Substitutions in a nanobody against an AP10-like lipid-transfer protein

The target is the non-specific lipid-transfer protein AP10-like from Myrtoideae.

Target sequence: MGSTTSNRQLAAKVLFFLIIMFMSSNPANSITCQDALKVILPCGPFALGTVPPPPSAACCSGAHTLASMADSTEARRTLCQCYKDIPPSVGIKPERVQQIPQYCKVDVTIPTDPHVDCSSIP

Starting nanobody, numbered sequentially along the chain: QVQLVESGGGLVQSGDSLRLSCTASGRLGDLLLVGWYRQAPGKRRELVADILFGNLAIYADSVKGRFTISRDNTKDTVYLQMNSLKPEDTAVYYCNAQEDDSPEDYWGKGTQVTVSS

Computed backbone of the complex, before any changes:
Amino acid sequence: MGSTTSNRQLAAKVLFFLIIMFMSSNPANSITCQDALKVILPCGPFALGTVPPPPSAACCSGAHTLASMADSTEARRTLCQCYKDIPPSVGIKPERVQQIPQYCKVDVTIPTDPHVDCSSIP
Amino acid sequence: QVQLVESGGGLVQSGDSLRLSCTASGRLGDLLLVGWYRQAPGKRRELVADILFGNLAIYADSVKGRFTISRDNTKDTVYLQMNSLKPEDTAVYYCNAQEDDSPEDYWGKGTQVTVSS
């Protein structure tokens, strides 16, 4: 009884300590716009309107990855600013971008207002 | 398959300018991403500049304001204009491209840039 219970408590303490050390030794969890844009790169043809709906499987895979990267308020605000900073001359079609969550079954809301204050995103 | 050939590297002095060229064997305009990376001895390969989605330019912080990436689809060529060069810019510079359907990148063989103090 005590041997088995003691081993579980020790394992939990070691695992908890290792998790804390891992989290403490990792660099800040800031994402970059470069990383985000490369992840969603396969959505480019759909977002530019050069291919018909639906978005490709690779686009949807990137959308799911990007959603998992948006796991904190800071990350979501950074991604909001990355999107907002794309110049209109690039030719990204906002109506196409707004369709990606539904087509790819990703539970996110993409801002529709080009003047959105990304610091207000929850 | 796309072939990428870099040119324009060389030995220059601090403060000089160089222009690198990368010519693609296929239509450059069909590529989702074209760009430049560099690798100094003993360091990891790092991004210098990319053009995504045809015309969205992104730069590493260390080169912003000094380097300019551009492309000419009629010549299937990507350029990197490097101004105000520093010894820290010494590296092999690689052209990189990615297609819309493939997870695989294409890489050139690289061109050496050496900046003496």

All structures and binding effects described here are computed, and none has been measured.

The nanobody's F53, in CDR2, rests against the target's helical residues L37, L41 and G44. What does F53V do? Predicted affinity falls sharply, and the nanobody no longer has a reliable placement on the target. Valine is still hydrophobic, but it is probably too short to cover the surface beside G44, which has no side chain to meet it.

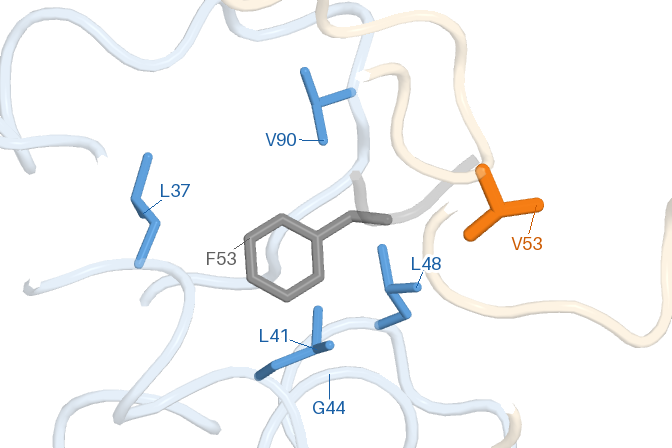
F53V laid onto the earlier pose, with the old side chain gray, the new one orange, and target residues L37, L41, G44, L48 and V90 blue. Each close-up shows one of several predicted models, with close polar atoms joined by dashes; the text follows the consensus of the predictions, so the two can differ.

In CDR1, L33 touches the target's K38 and L41. How does L33I fare? It is strongly disfavored by the calculation, which finds no convincing bound arrangement. Isoleucine matches leucine in size but branches at the beta carbon, so the likely trouble is bulk close to the backbone.

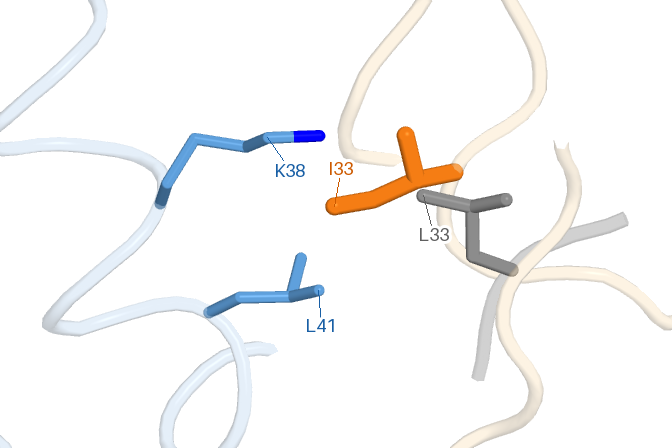
L33I beside target residues K38 and L41.

D50 in CDR2 forms a salt bridge with the target's K38. What follows from D50T? Predicted affinity falls a long way, and the binding geometry becomes uncertain. Threonine can form hydrogen bonds but carries no charge, which suggests that this lysine needs an acidic partner within reach.

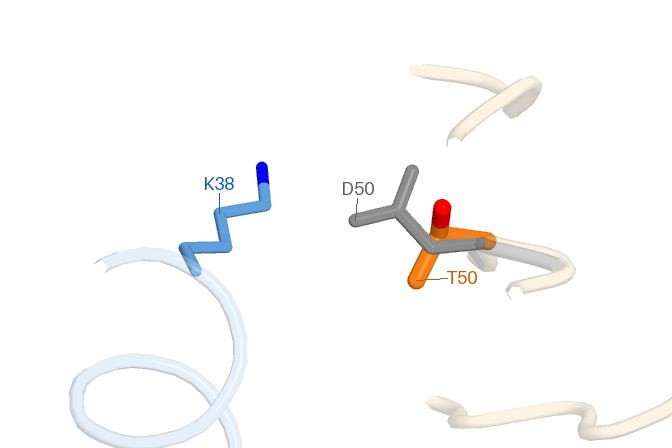
D50T placed on the earlier pose, with target residue K38.

N55, also in CDR2, hydrogen-bonds to the backbone of the target's S89 and lies against V90. What is the effect of N55D? The calculation heavily disfavors it and yields no trustworthy complex. Aspartate keeps the shape of asparagine but trades a hydrogen-bond donor for a negative charge, plausibly a poor match for backbone carbonyl oxygens.

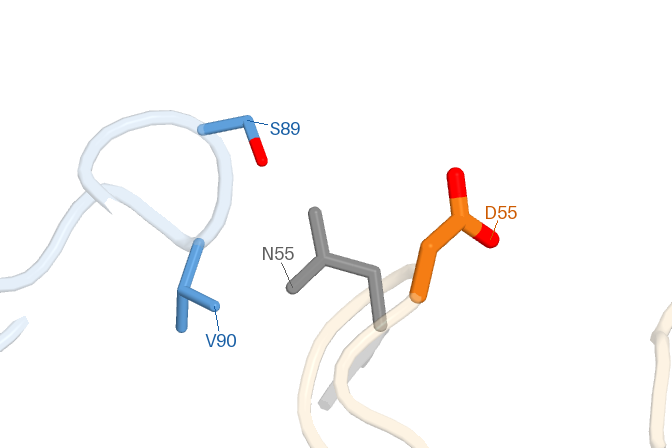
N55D overlaid on the earlier pose, near target residues S89 and V90.

The starting design is still the current lead, with the ring of its F53 on the target's L37, L41 and G44. What comes of F53L? Predicted affinity falls by a wide margin, and the modelled complex is too uncertain to read contacts from. Leucine reaches farther than valine, yet neither stands in for phenylalanine. Hydrophobic character alone seems insufficient here, and the broad, flat face of a ring may be what matters.

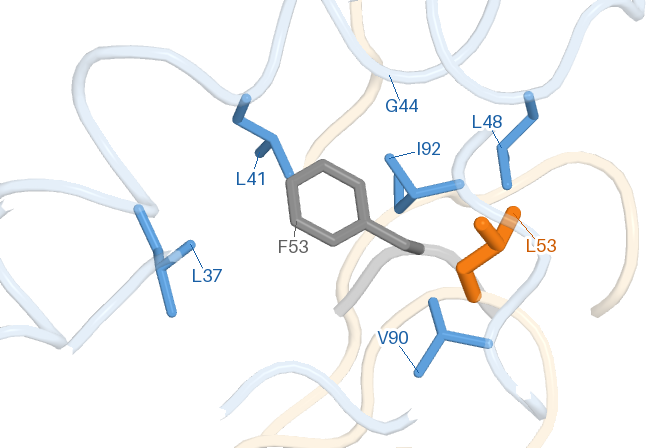
F53L superimposed on the earlier pose, with target residues L37, L41, G44, L48, V90 and I92.

L56 in CDR2 contacts the target's V90. How does L56T compare with the starting design? Predicted affinity falls steeply, with no dependable structure to inspect. The shorter, more polar, beta-branched threonine probably cannot reproduce the fit of leucine against this nonpolar spot.

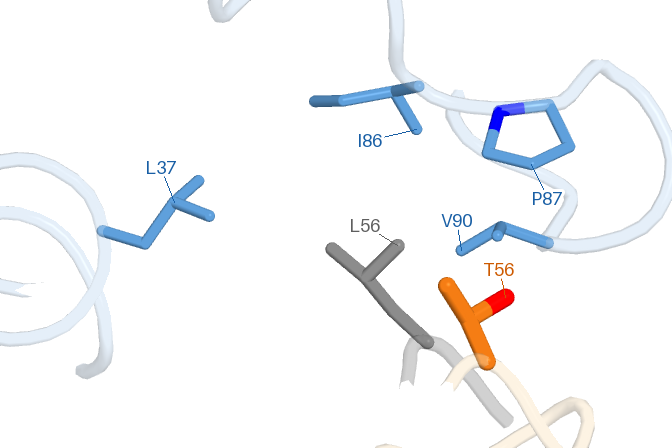
L56T set on the earlier pose, among target residues L37, I86, P87 and V90.

L32 in CDR1 sits against the target's L41 and P45. What happens with L32Y? This candidate is strongly disfavored by the calculation, and its position on the target is unresolved. A rigid ring with a polar tip may be too long for the space that leucine occupies, and neither of those target side chains offers the hydroxyl a hydrogen bond.

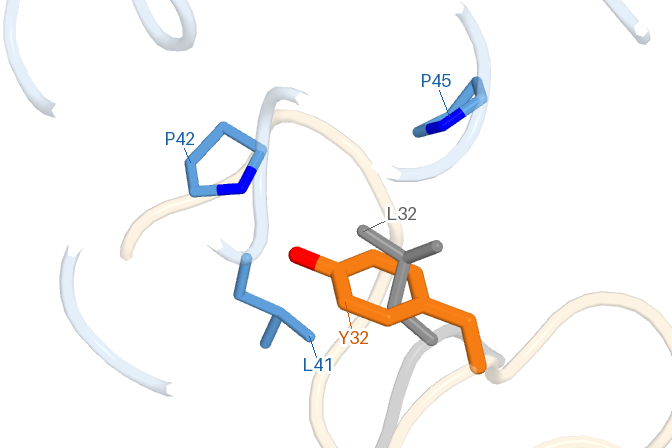
L32Y laid onto the earlier pose, next to target residues L41, P42 and P45.

D100 in CDR3 also touches the target's P45. What does the calculation make of D100T? Predicted affinity is essentially unchanged, so the starting design remains the current lead. Threonine rests on P45 as aspartate does. The contact apparently does not depend on a negative charge, in contrast to nanobody position 50, where the same exchange of residues removes the partner of a lysine.

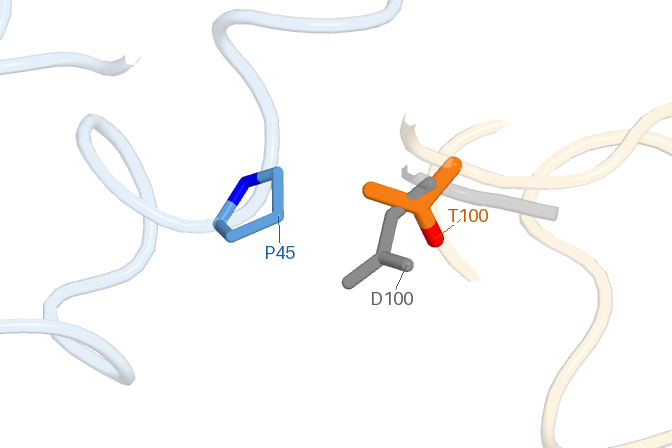
D100T beside target residue P45.

Back in CDR1, L33 lies against the target's K38 and L41. Where does L33F leave the design? Predicted affinity falls far below that of the current lead, and no credible binding mode emerges. Taken with the isoleucine result, this suggests a confined site that accepts neither a larger side chain nor extra width near the backbone.

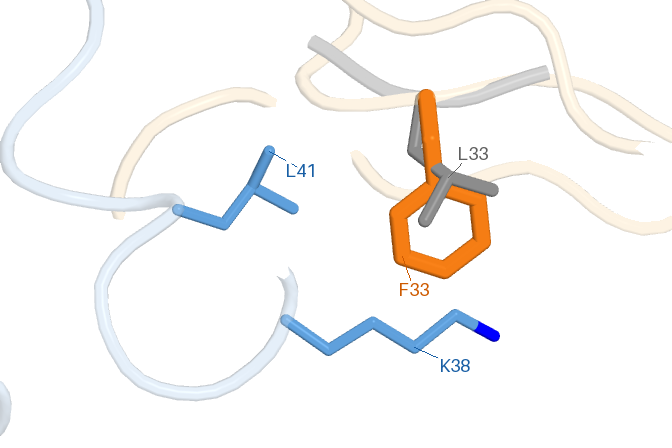
L33F placed on the earlier pose, with target residues K38 and L41.

The nanobody's F53 covers the target's L37, L41 and G44. How does F53W fare? Predicted affinity rises, and this candidate becomes the current lead. Tryptophan keeps those contacts, reaches the target's I92 and forms a hydrogen bond to the backbone of L41. Nearby, the nanobody's L56 gains a contact with the target's L37. The indole likely helps in two ways, spreading a larger aromatic face over the helix and supplying an NH donor that phenylalanine lacks.

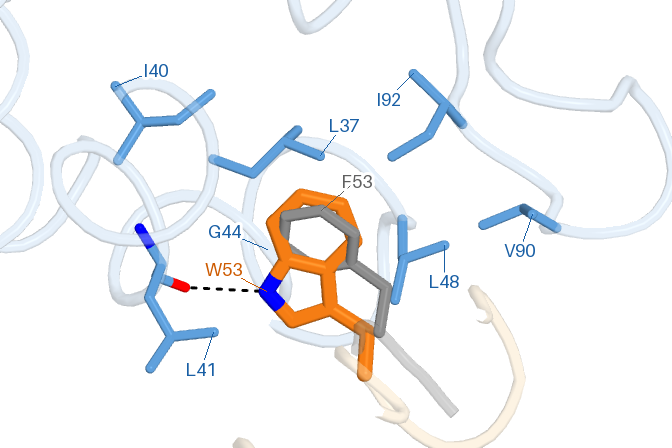
F53W among target residues L37, I40, L41, G44, L48, V90 and I92.

In the current lead, W53 touches the target's L37, L41, G44 and I92 and hydrogen-bonds to the L41 backbone. What is the result of W53M? The calculation strongly disfavors it and cannot place the nanobody with any assurance. Methionine is long and hydrophobic, but it is flexible and has neither a ring nor a side-chain donor. Since phenylalanine supports a modelled complex without a donor, while valine, leucine and methionine do not, the missing ring is the more probable cause.

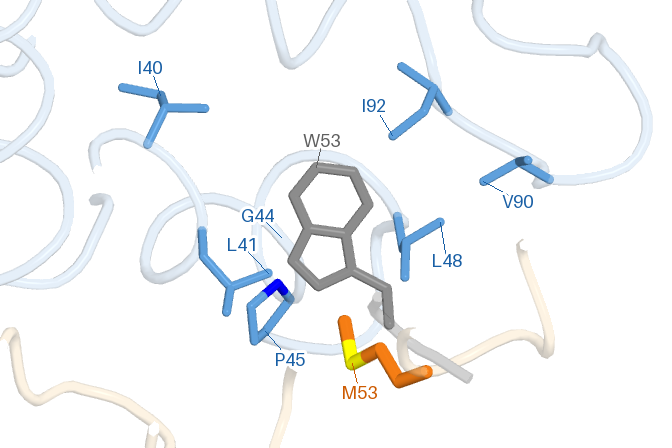
W53M with target residues I40, L41, G44, P45, L48, V90 and I92.

With F53W retained, the nanobody's N55 hydrogen-bonds to the backbones of the target's S89 and V90 and rests against V90. What does N55R do? It is favored by the calculation, making F53W+N55R the current lead. Arginine keeps both the contact and the backbone hydrogen bond with V90 and extends to the target's L48. The bond to S89 is lost, as is the contact between the nanobody's W53 and the target's I92. Arginine may gain by adding reach and packing surface while remaining a donor, a property it shares with asparagine and not with aspartate.

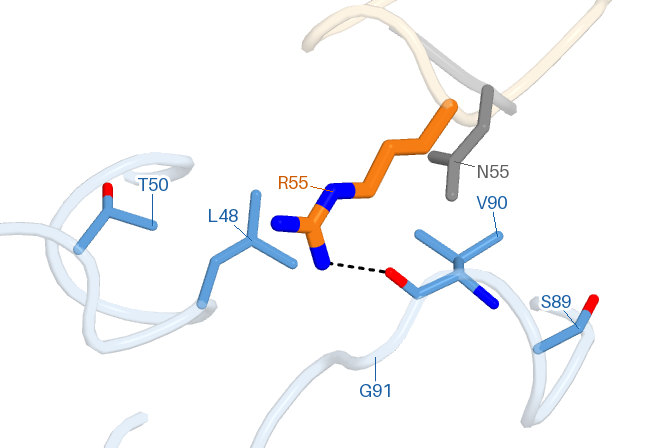
N55R near target residues L48, T50, S89, V90 and G91.

The nanobody's L33 still meets the target's K38 and L41. What follows from L33A? Predicted affinity rises, and the current lead becomes L33A+F53W+N55R. Alanine touches L41 but no longer K38. That lysine also changes partners, gaining a hydrogen bond with Q98 in CDR3 and losing one with the nanobody's framework residue Y37. A small side chain plausibly gives the lysine room to settle into a better arrangement, which would also fit the poor predictions for isoleucine and phenylalanine. Giving up a contact can therefore accompany a computed gain.

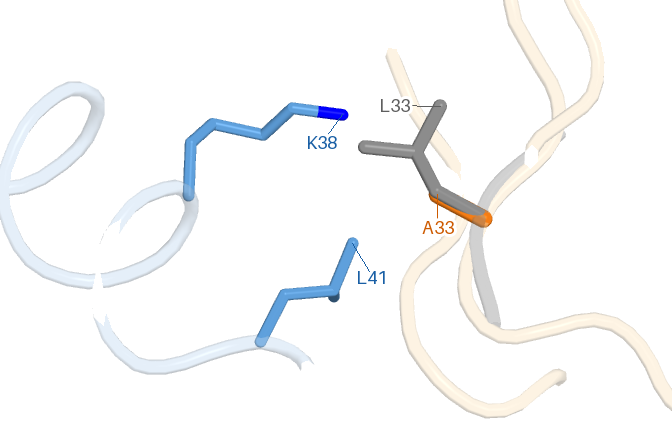
L33A beside target residues K38 and L41.

A33 in the current lead contacts only the target's L41. How does A33I compare? Predicted affinity falls sharply, and alanine stays. Isoleucine touches both K38 and L41, and the lysine's hydrogen bond moves back from the nanobody's Q98 to its Y37. The nanobody's L32 and W53 lose contact with the target's P42 and I40 respectively, while its L56 picks up the target's L37. Isoleucine is now disfavored in two different backgrounds, and the reversal around K38 supports the idea that bulk at this position crowds the lysine.

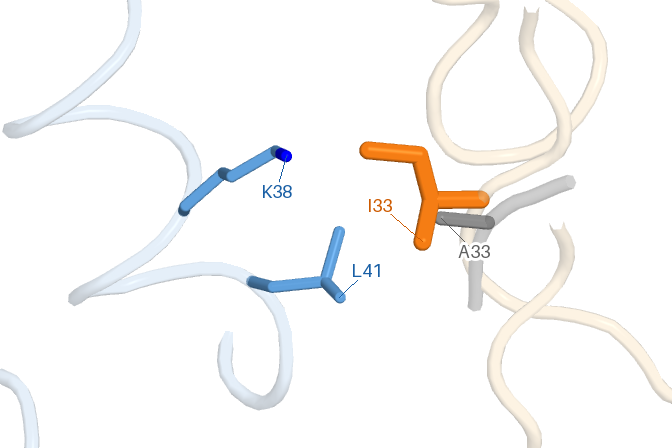
A33I next to target residues K38 and L41.

The nanobody's L56 lies against the target's V90. What happens with L56I? This candidate is disfavored by the calculation and is not carried forward. Isoleucine still touches V90, and the nanobody's W53 and I58 even gain contacts with the target's L37 and K38 respectively, so the contacts do not explain the decline. Isoleucine and threonine are both beta-branched, which hints that the shape of leucine matters here along with its hydrophobicity.

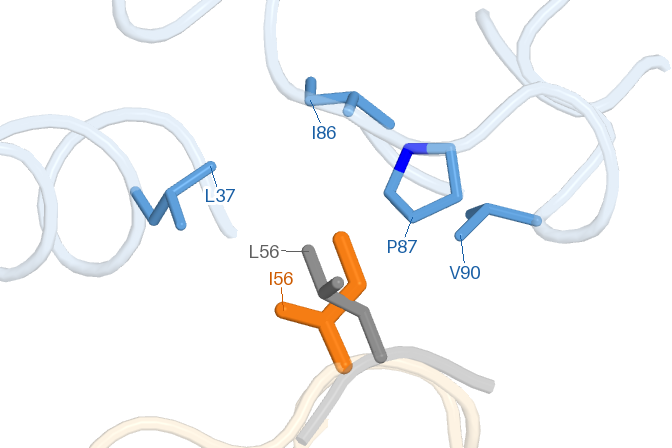
L56I among target residues L37, I86, P87 and V90.

L52 in CDR2 rests on the target's L37 and L41. What is the effect of L52F? Predicted affinity falls, and the current lead keeps its leucine. Phenylalanine retains both contacts and adds the target's K38. Around the target's Q34, the nanobody's Y37 and D50 gain hydrogen bonds while its I58 loses contact. The nanobody's W53 also gains the target's L37, and its L32 loses the target's P42. The larger ring may crowd K38 and shift the surrounding interface, at a cost that the new hydrogen bonds do not repay.

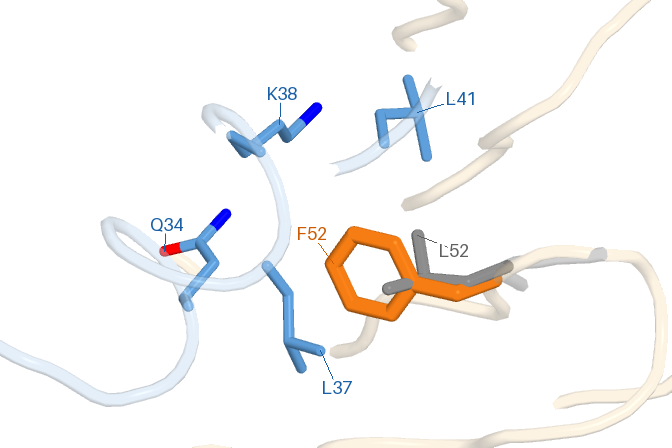
L52F with target residues Q34, L37, K38 and L41.

The best design overall is L33A+F53W+N55R. Its predicted affinity is far above that of the starting nanobody, and its interface is modelled with confidence.

Final nanobody: QVQLVESGGGLVQSGDSLRLSCTASGRLGDLLAVGWYRQAPGKRRELVADILWGRLAIYADSVKGRFTISRDNTKDTVYLQMNSLKPEDTAVYYCNAQEDDSPEDYWGKGTQVTVSS

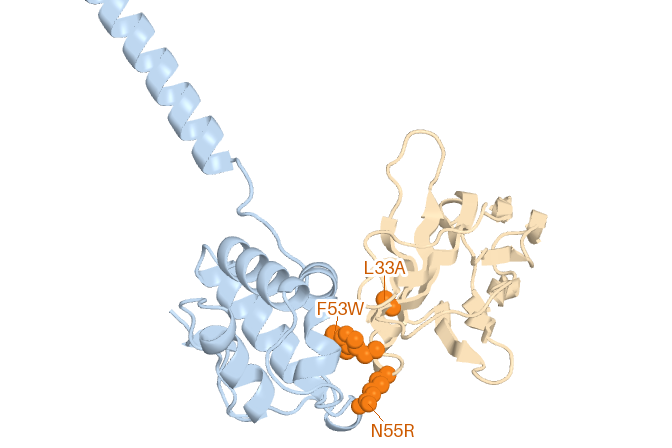
The whole final complex, with the target pale blue, the nanobody pale orange, and the side chains changed by L33A+F53W+N55R as orange spheres.

Against this target, the predictions favor a binder that covers the nonpolar helical surface around the target's L41 with closely fitted side chains, many of them from CDR2. Nanobody position 53 calls for an aromatic ring, and the best one tested is tryptophan, which also hydrogen-bonds to the helix backbone. Leucine is preferred at nanobody positions 32 and 52, beside the target's L41, and at 56, against the target's V90. Nanobody position 55 does best with a long hydrogen-bond donor, arginine, which reaches both the target's L48 and the backbone of V90.

Around the target's K38, the predictions favor an acidic partner and free space: aspartate at nanobody position 50 for the salt bridge, and alanine at 33, with which the lysine pairs with the nanobody's Q98. Nanobody position 100 accepts aspartate and threonine about equally. The choices to avoid in the nanobody, by these calculations, are a nonaromatic residue at 53, bulky or beta-branched residues at 33, the aromatic rings tried at 32 and 52, beta-branching at 56, loss of the negative charge at 50 and addition of one at 55.